The target is the bacterial ferric uptake regulation protein.

Target sequence: MDRLAIMLDKLKARQCRITPQRMAILKELASSTAHPTVETVYEKVKANFPTTSRATVYKTINLLKELNEILELGFADSGNRYDGNKPYPHPHLICTQCKKIIDPDLQSLTDMTRELTEETGFKIINHRLDFFGICPECQRAI

Starting nanobody, numbered sequentially along the chain: QVQLVESGGGLVQAGGSLRLSCAASGSTISDYWTGWYRQAPGKQRELVAAIDSDGDLIYADSVKGRFTLSRDNAKNTVYLQMNSLKPEDTAVYYCNVDSGRDYWGQGTQVTVSS

Structure prediction before any mutation:
């Protein structure tokens, strides 16, 4: 799946102008698996494109949220994190010490969704499933 | 060259209000991204509210509906009206101007008691 191409197609369908700075922002969001904050994206893009403004980064992320092409992850004790690589509901595993987020391959989720549908008759359209723990690296530092 | 002077912080009870001011010199703030960030102990600095050169406002989700950012171009000053304050709003609030180079104020403490 070419995430950048999908983002571009949807932005062009909205008649949005694709500037060099916006292209760089989209490339970073489409490829990153690190679940960056807006400030992290801004700093990384500005390193290679010095005319990048914070406004452009925030506006681009808000547009992708409206298009459902980016997932916003909110946590009580930190700023929002973003996933343009997998912009759909999926499980997250969060280290409570270093705040690293990974996307586990949880095969049983389909079975849980099927069981809930069979028992309740609900059409499941969304979910939120986060696991909090201590990553192997942080366990070794204990 | 660019100097930012913050004022208006203090101690307030939950549900109360404060108004922060940031007076700028050495730069015309209407030309640039200008706004407020905050940092609580042990947390990363986060955006609270900002206004860009086009006049578009950006708010953090946690403050929408409670905080209002405004700009007085004649006074070269940006304001943050903070209503319905919560203990989780407790932080040092920093004024920021981004003209391609970041300028930060010294910070003003806001403390919201329960």
């Amino acid at each position: 799946m070419d995430r950048l191409a999908i983002m571009l197609d949807k932005l062009k369908a909205r008649q949005c102008r694709i500037t060099p700075q916006r292209m760089a922002i989209l490339k970073e969001l489409a490829s990153s698996t690190a679940h960056p904050t807006v400030e992290t994206v801004y700093e990384k893009v500005k390193a290679n494109f010095p005319t990048t403004s914070r406004a452009t980064v925030y506006k681009t992320i808000n547009l992708l949220k409206e298009l459902n092409e980016i997932l916003e992850l909110g946590f009580a004790d930190s700023g929002n994190r973003y996933d343009g690589n997998k912009p759909y509901p999926h499980p997250h595993l969060i280290c409570t010490q270093c705040k690293k987020i990974i996307d586990p391959d949880l095969q049983s989720l389909t079975d849980m969704t099927r069981e809930l549908t069979e028992e309740t008759g609900f059409k499941i359209i969304n979910h939120r499933l986060d696991f909090f723990g201590i990553c192997p690296e942080c366990q070794r530092a204990i | 060259q660019v100097q930012l002077v913050e004022s208006g912080g203090g101690l307030v009870q939950a549900g109360g209000s404060l108004r922060l001011s940031c007076a700028a010199s050495g730069s015309t703030i209407s030309d640039y991204w200008t706004g407020w960030y905050r940092q609580a102990p042990g947390k990363q600095r986060e955006l609270v509210a900002a206004i860009d050169s086009d006049g578009d406002l950006i708010y953090a989700d946690s403050v929408k509906g409670r905080f209002t950012l405004s700009r007085d171009n004649a006074k070269n000053t940006v304001y943050l009206q903070m209503n319905s304050l919560k203990p989780e709003d407790t932080a040092v609030y920093y004024c920021n101007v981004d003209s391609g180079r970041d300028y930060w104020g010294q910070g003003t403490q806001v403390t919201v008691s329960s």

All structures and effects on binding described here are computed predictions, not laboratory measurements.

What happens with D31→R in the binder's CDR1 and D102→E in its CDR3? D31 has no steady contact, while D102 forms a salt bridge with target R54.

Result: The variant is predicted to bind more tightly and becomes the working design. R31 stays out of contact, while E102 keeps the bridge, hydrogen-bonds to the R54 backbone and packs against target S53. Glutamate's longer reach may help, but two residues change and the pose shifts, costing binder D56 its bridge to target K59.

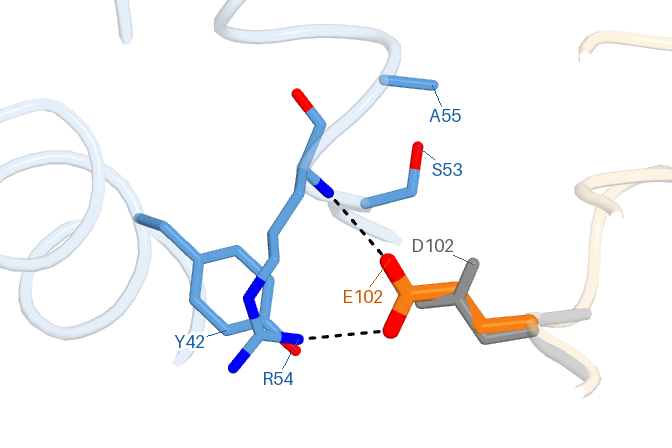
D102→E near target Y42, S53, R54 and A55, with the old side chain gray, the new one orange and target residues blue. Each close-up shows one of several predicted models, with close polar atoms joined by dashes; the text counts only contacts that most of the models share.

How does the binder respond to W33→L in CDR1, with D52→I and I58→V in CDR2? W33 lies against target A55, Y58 and K59, D52 against K59, and I58 against target N62.

Result: Predicted binding is greatly reduced, and no reliable pose emerges. Leucine probably cannot cover the surface that tryptophan does, though all three substitutions are suspects.

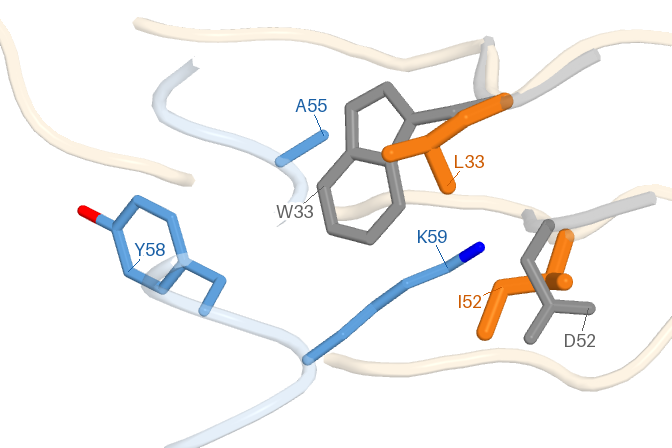
W33→L and D52→I beside target A55, Y58 and K59.

Suppose I58→V comes instead with D52→N and, in CDR3, D98→Y? Binder I58 and D52 touch target N62 and K59 respectively, while D98 hydrogen-bonds to target S53 and rests on A55.

Result: The modelled interaction gets much weaker, with no dependable placement. Removing two negative charges from a binder facing target R54 and K59 is a plausible cause.

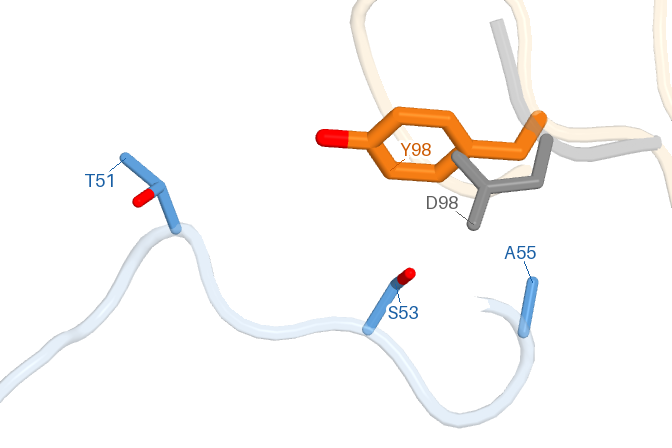
D98→Y with target T51, S53 and A55.

What about T28→I alone, at a CDR1 position with no steady hold on the target?

Result: The predicted effect is strongly negative, and the complex is no longer modelled with confidence. The contacts do not explain this.

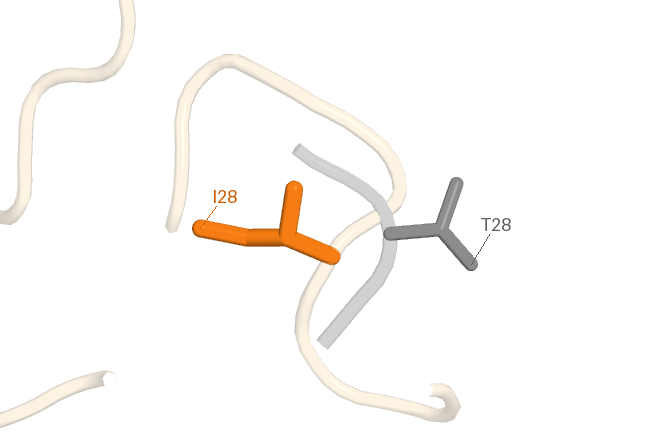
T28→I, with no target residue near enough to draw.

Where do D52→M, I58→N and E102→K lead? Binder D52 touches target K59, I58 touches target N62, and E102 engages target S53 and R54.

Result: This variant is predicted to bind far more weakly, and its pose is uncertain. Lysine puts a positive charge where an acid pairs with R54, so repulsion is likely, although the CDR2 substitutions may contribute.

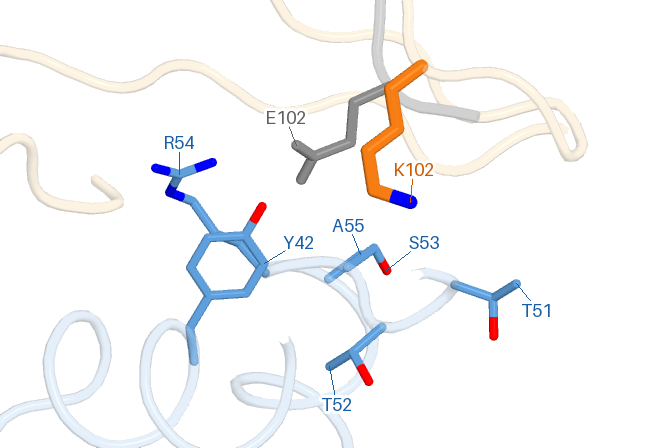
E102→K among target Y42, T51, T52, S53, R54 and A55.

And W33→V with E102→Q? The binder's tryptophan covers target A55, Y58 and K59, and its glutamate bridges to target R54.

Result: The pair is predicted to diminish binding sharply, leaving no trustworthy pose. Valine is much smaller than tryptophan, and glutamine has glutamate's length without its charge; either loss could be responsible.

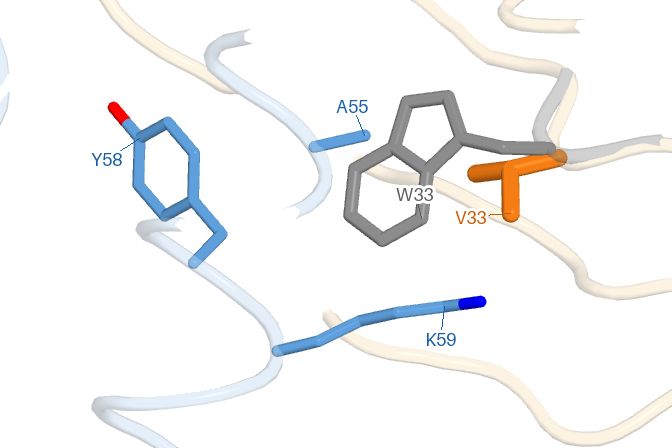
W33→V facing target A55, Y58 and K59.

Now take S53→G and L57→M in CDR2, with G100→E in CDR3. None of these binder residues contacts the target steadily, so what follows?

Result: Predicted binding is improved, and all three substitutions enter the working design. M57 grazes target K59, and E100 brushes target K46, P50 and T51. The pose shifts: binder D56 regains its bridge to K59, I58 settles on target Y58, and W33 trades Y58 for target S53. An acid near K46 may be favorable, but no substitution can be credited alone.

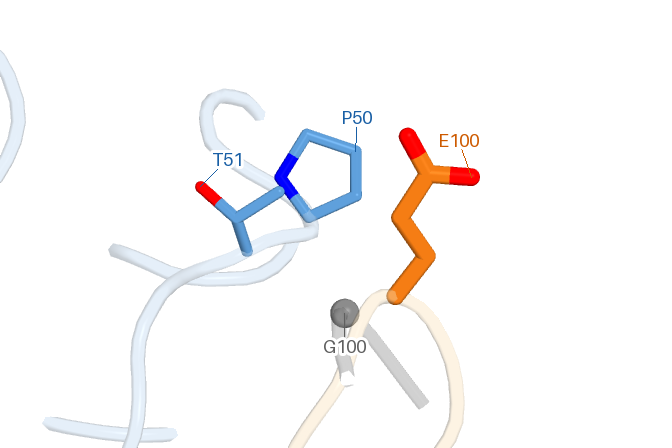
G100→E next to target P50 and T51.

What do D98→M and S99→Y do in CDR3? D98 now packs on target S53 and holds target R54 through a salt bridge and a hydrogen bond to its backbone. S99 has a backbone hydrogen bond with target K46.

Result: The modelled interaction weakens greatly, and the binder finds no settled position. Methionine cannot replace the acid's polar bonds, and tyrosine may crowd the loop.

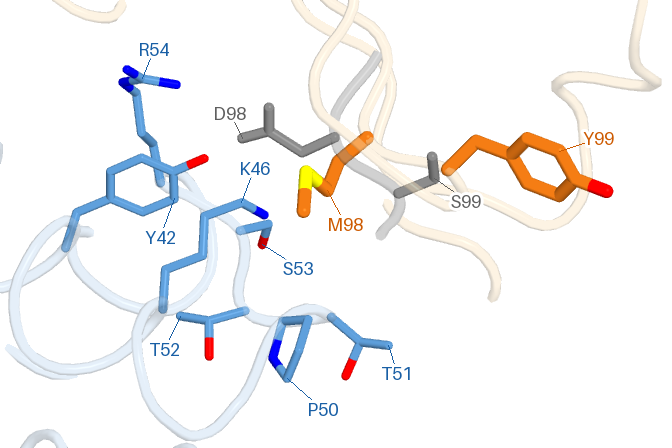
D98→M and S99→Y near target Y42, K46, P50, T51, T52, S53 and R54.

Consider D56→E, D98→E and E100→Y together. Binder D56 bridges to target K59, D98 bridges to target R54, and E100 lightly touches target K46, P50 and T51. What should we expect?

Result: Binding is predicted to be much weaker, with no credible pose. Both bridging positions remain acidic, so the cause may be their extra length, or the exchange of charge for bulk at position 100.

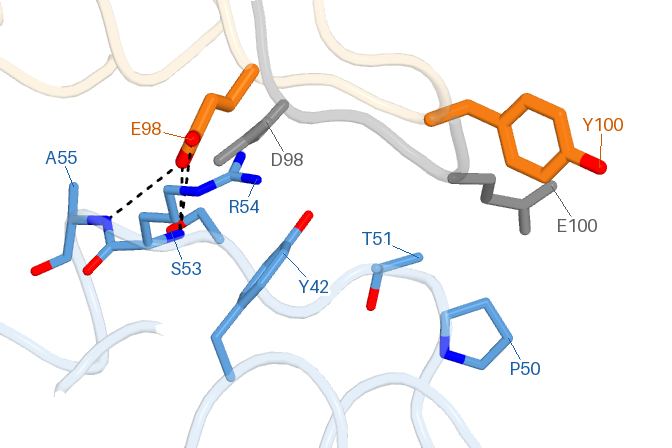
D98→E and E100→Y with target Y42, P50, T51, S53, R54 and A55.

What is the effect of I58→G by itself? This CDR2 isoleucine now lies against target Y58 and K59.

Result: The predicted effect is large and negative, and no convincing complex forms. Glycine probably gives up nonpolar packing against the tyrosine ring and the lysine's carbon chain, and it may also loosen the binder's backbone.

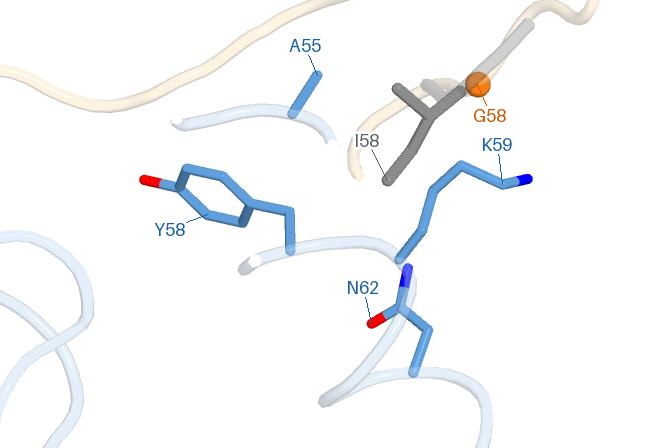
I58→G opposite target A55, Y58, K59 and N62.

What if the CDR3 acids swap lengths, through D98→E and E102→D? Both currently form salt bridges with target R54.

Result: The variant is predicted to bind more weakly. Both bridges survive, and E98 adds packing and a hydrogen bond with target Y42. However, the pose shifts, and binder W33 leaves target S53 and K59 for R54 and Y58. Acid length seems to influence how the whole binder sits, so extra local contacts need not help.

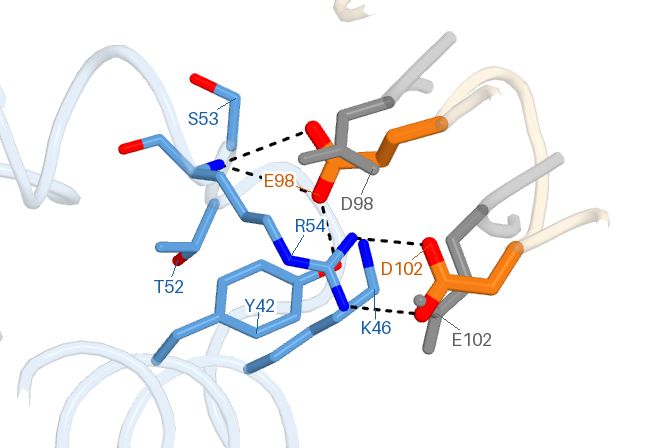
D98→E and E102→D around target Y42, K46, T52, S53 and R54.

How about R101→E, a charge reversal at a CDR3 residue with no steady target contact?

Result: Predicted binding is essentially unchanged, and the working design keeps R101. E101 finds no partner either, which suggests that negative charge helps only where it is suitably placed.

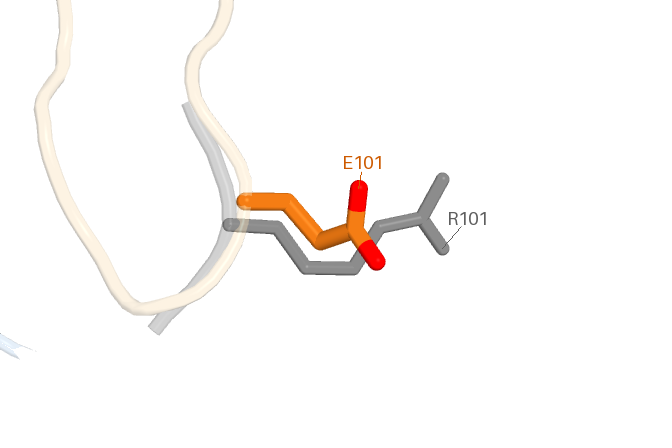
R101→E, with no target residue within drawing range.

What comes of D98→S with E102→M? These are the two binder acids paired with target R54.

Result: The modelled interaction gets far weaker, and the pose cannot be trusted. Neither replacement is charged, so the loss of both salt bridges is the likely reason.

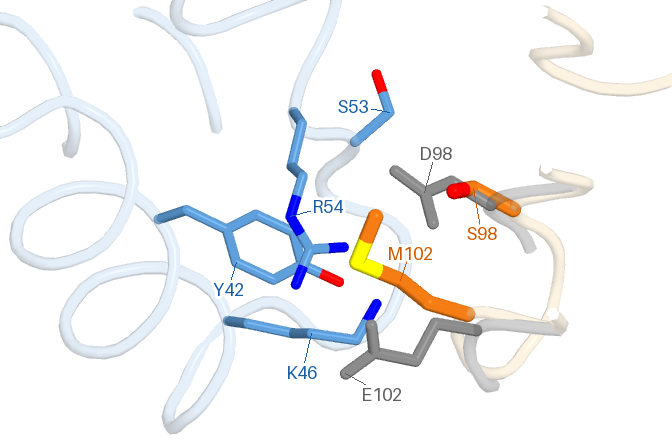
D98→S and E102→M beside target Y42, K46, S53 and R54.

How do D98→L and E100→Y fare? Binder D98 engages target S53 and R54, while E100 skims target K46, P50 and T51.

Result: Predicted binding falls steeply, without a reliable placement. Leucine resembles aspartate in shape but cannot pair with arginine, and tyrosine removes another charge, so this polar patch is probably left poorly matched.

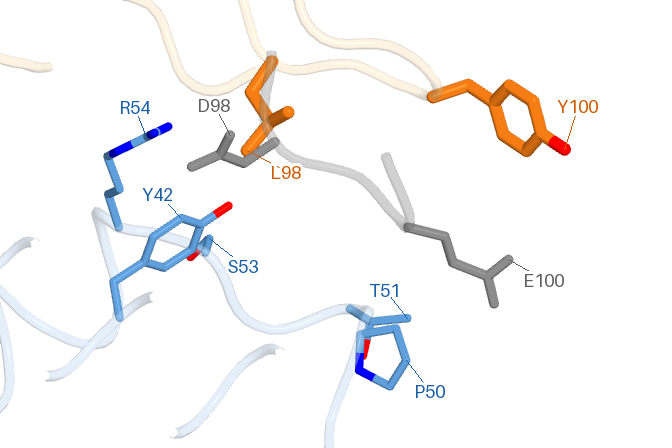
D98→L and E100→Y near target Y42, P50, T51, S53 and R54.

Next come A50→H in CDR2 and D98→N. Binder A50 makes only glancing contact with target A55, and D98 bridges to target R54. Which way does this go?

Result: The substitutions are predicted to diminish binding severely, and no clear pose emerges. Asparagine can hydrogen-bond but cannot form the salt bridge, while histidine may be too large for the space by A55. The two effects cannot be separated.

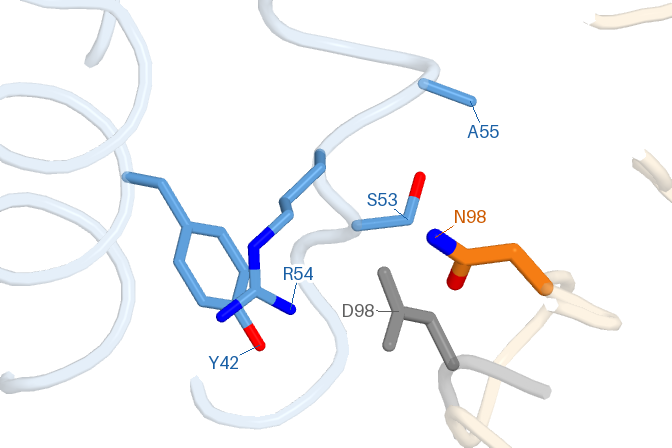
D98→N with target Y42, S53, R54 and A55.

What does D54→E do? This CDR2 aspartate has no steady target contact in the working design.

Result: The predicted effect is about neutral, and D54 stays. The longer acid keeps the same charge and also finds no lasting partner, which probably accounts for the indifference.

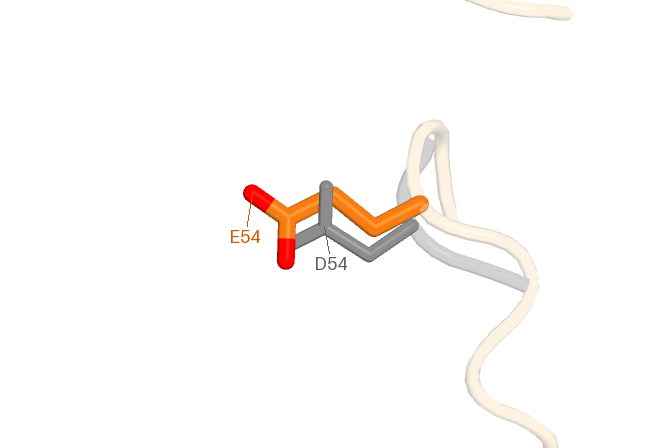
D54→E, with no target residue close enough to show.

What happens when T28→I is made in the present working design, where this CDR1 threonine still makes no steady contact?

Result: This time the substitution is predicted to boost binding, and it is kept. I28 does not engage the target, though binder D98 gains packing against target Y42. The contacts do not explain the reversal; the effect may be indirect and depend on the substitutions adopted in between, or it may reflect variability in the prediction.

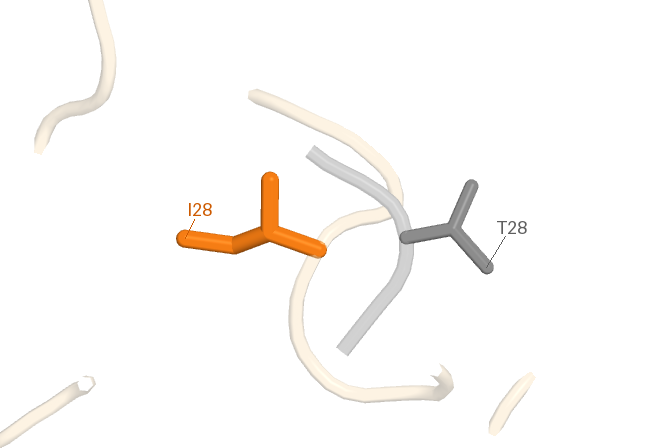
T28→I in the working design, with no target residue near enough to draw.

The best design overall carries T28→I, D31→R, S53→G, L57→M, G100→E and D102→E. It is predicted to bind far more tightly than the starting nanobody, with moderate confidence in the modelled interface.

Final sequence: QVQLVESGGGLVQAGGSLRLSCAASGSIISRYWTGWYRQAPGKQRELVAAIDGDGDMIYADSVKGRFTLSRDNAKNTVYLQMNSLKPEDTAVYYCNVDSEREYWGQGTQVTVSS

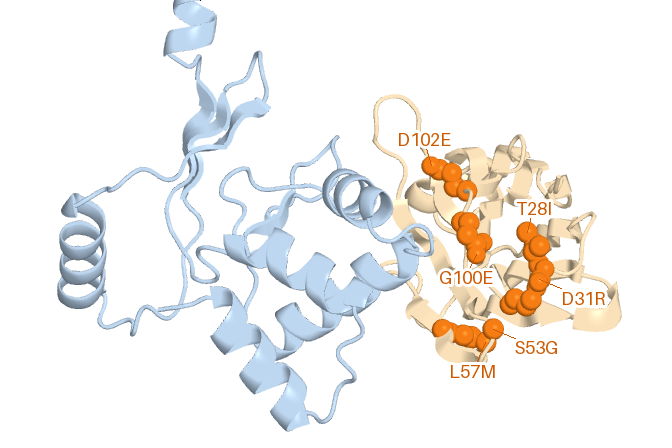
The final complex, with the target pale blue, the binder pale orange and side chains that differ from the start as orange spheres.

So what does this target want from a binder? The predictions favor two acids at target R54, best as aspartate at binder position 98 and glutamate at 102, with framework Y37 and W104 packing against the same arginine. Alongside, binder S99 has a backbone hydrogen bond with target K46, and E100 rests on target T51.

They also favor substantial nonpolar side chains along the target helix bearing A55, Y58 and K59. Binder W33 covers target S53, A55 and K59, I58 lies on Y58 and K59, and framework L47 adds packing and a backbone hydrogen bond at Y58.

The predictions argue against neutralizing or reversing the acids at binder positions 98 and 102, swapping their lengths, or shrinking W33 or I58, although among these only I58→G is tested alone. Positions without contacts call for caution: binder 54 and 101 tolerate the substitutions tried, while isoleucine at 28 is favored in one background and strongly disfavored in another.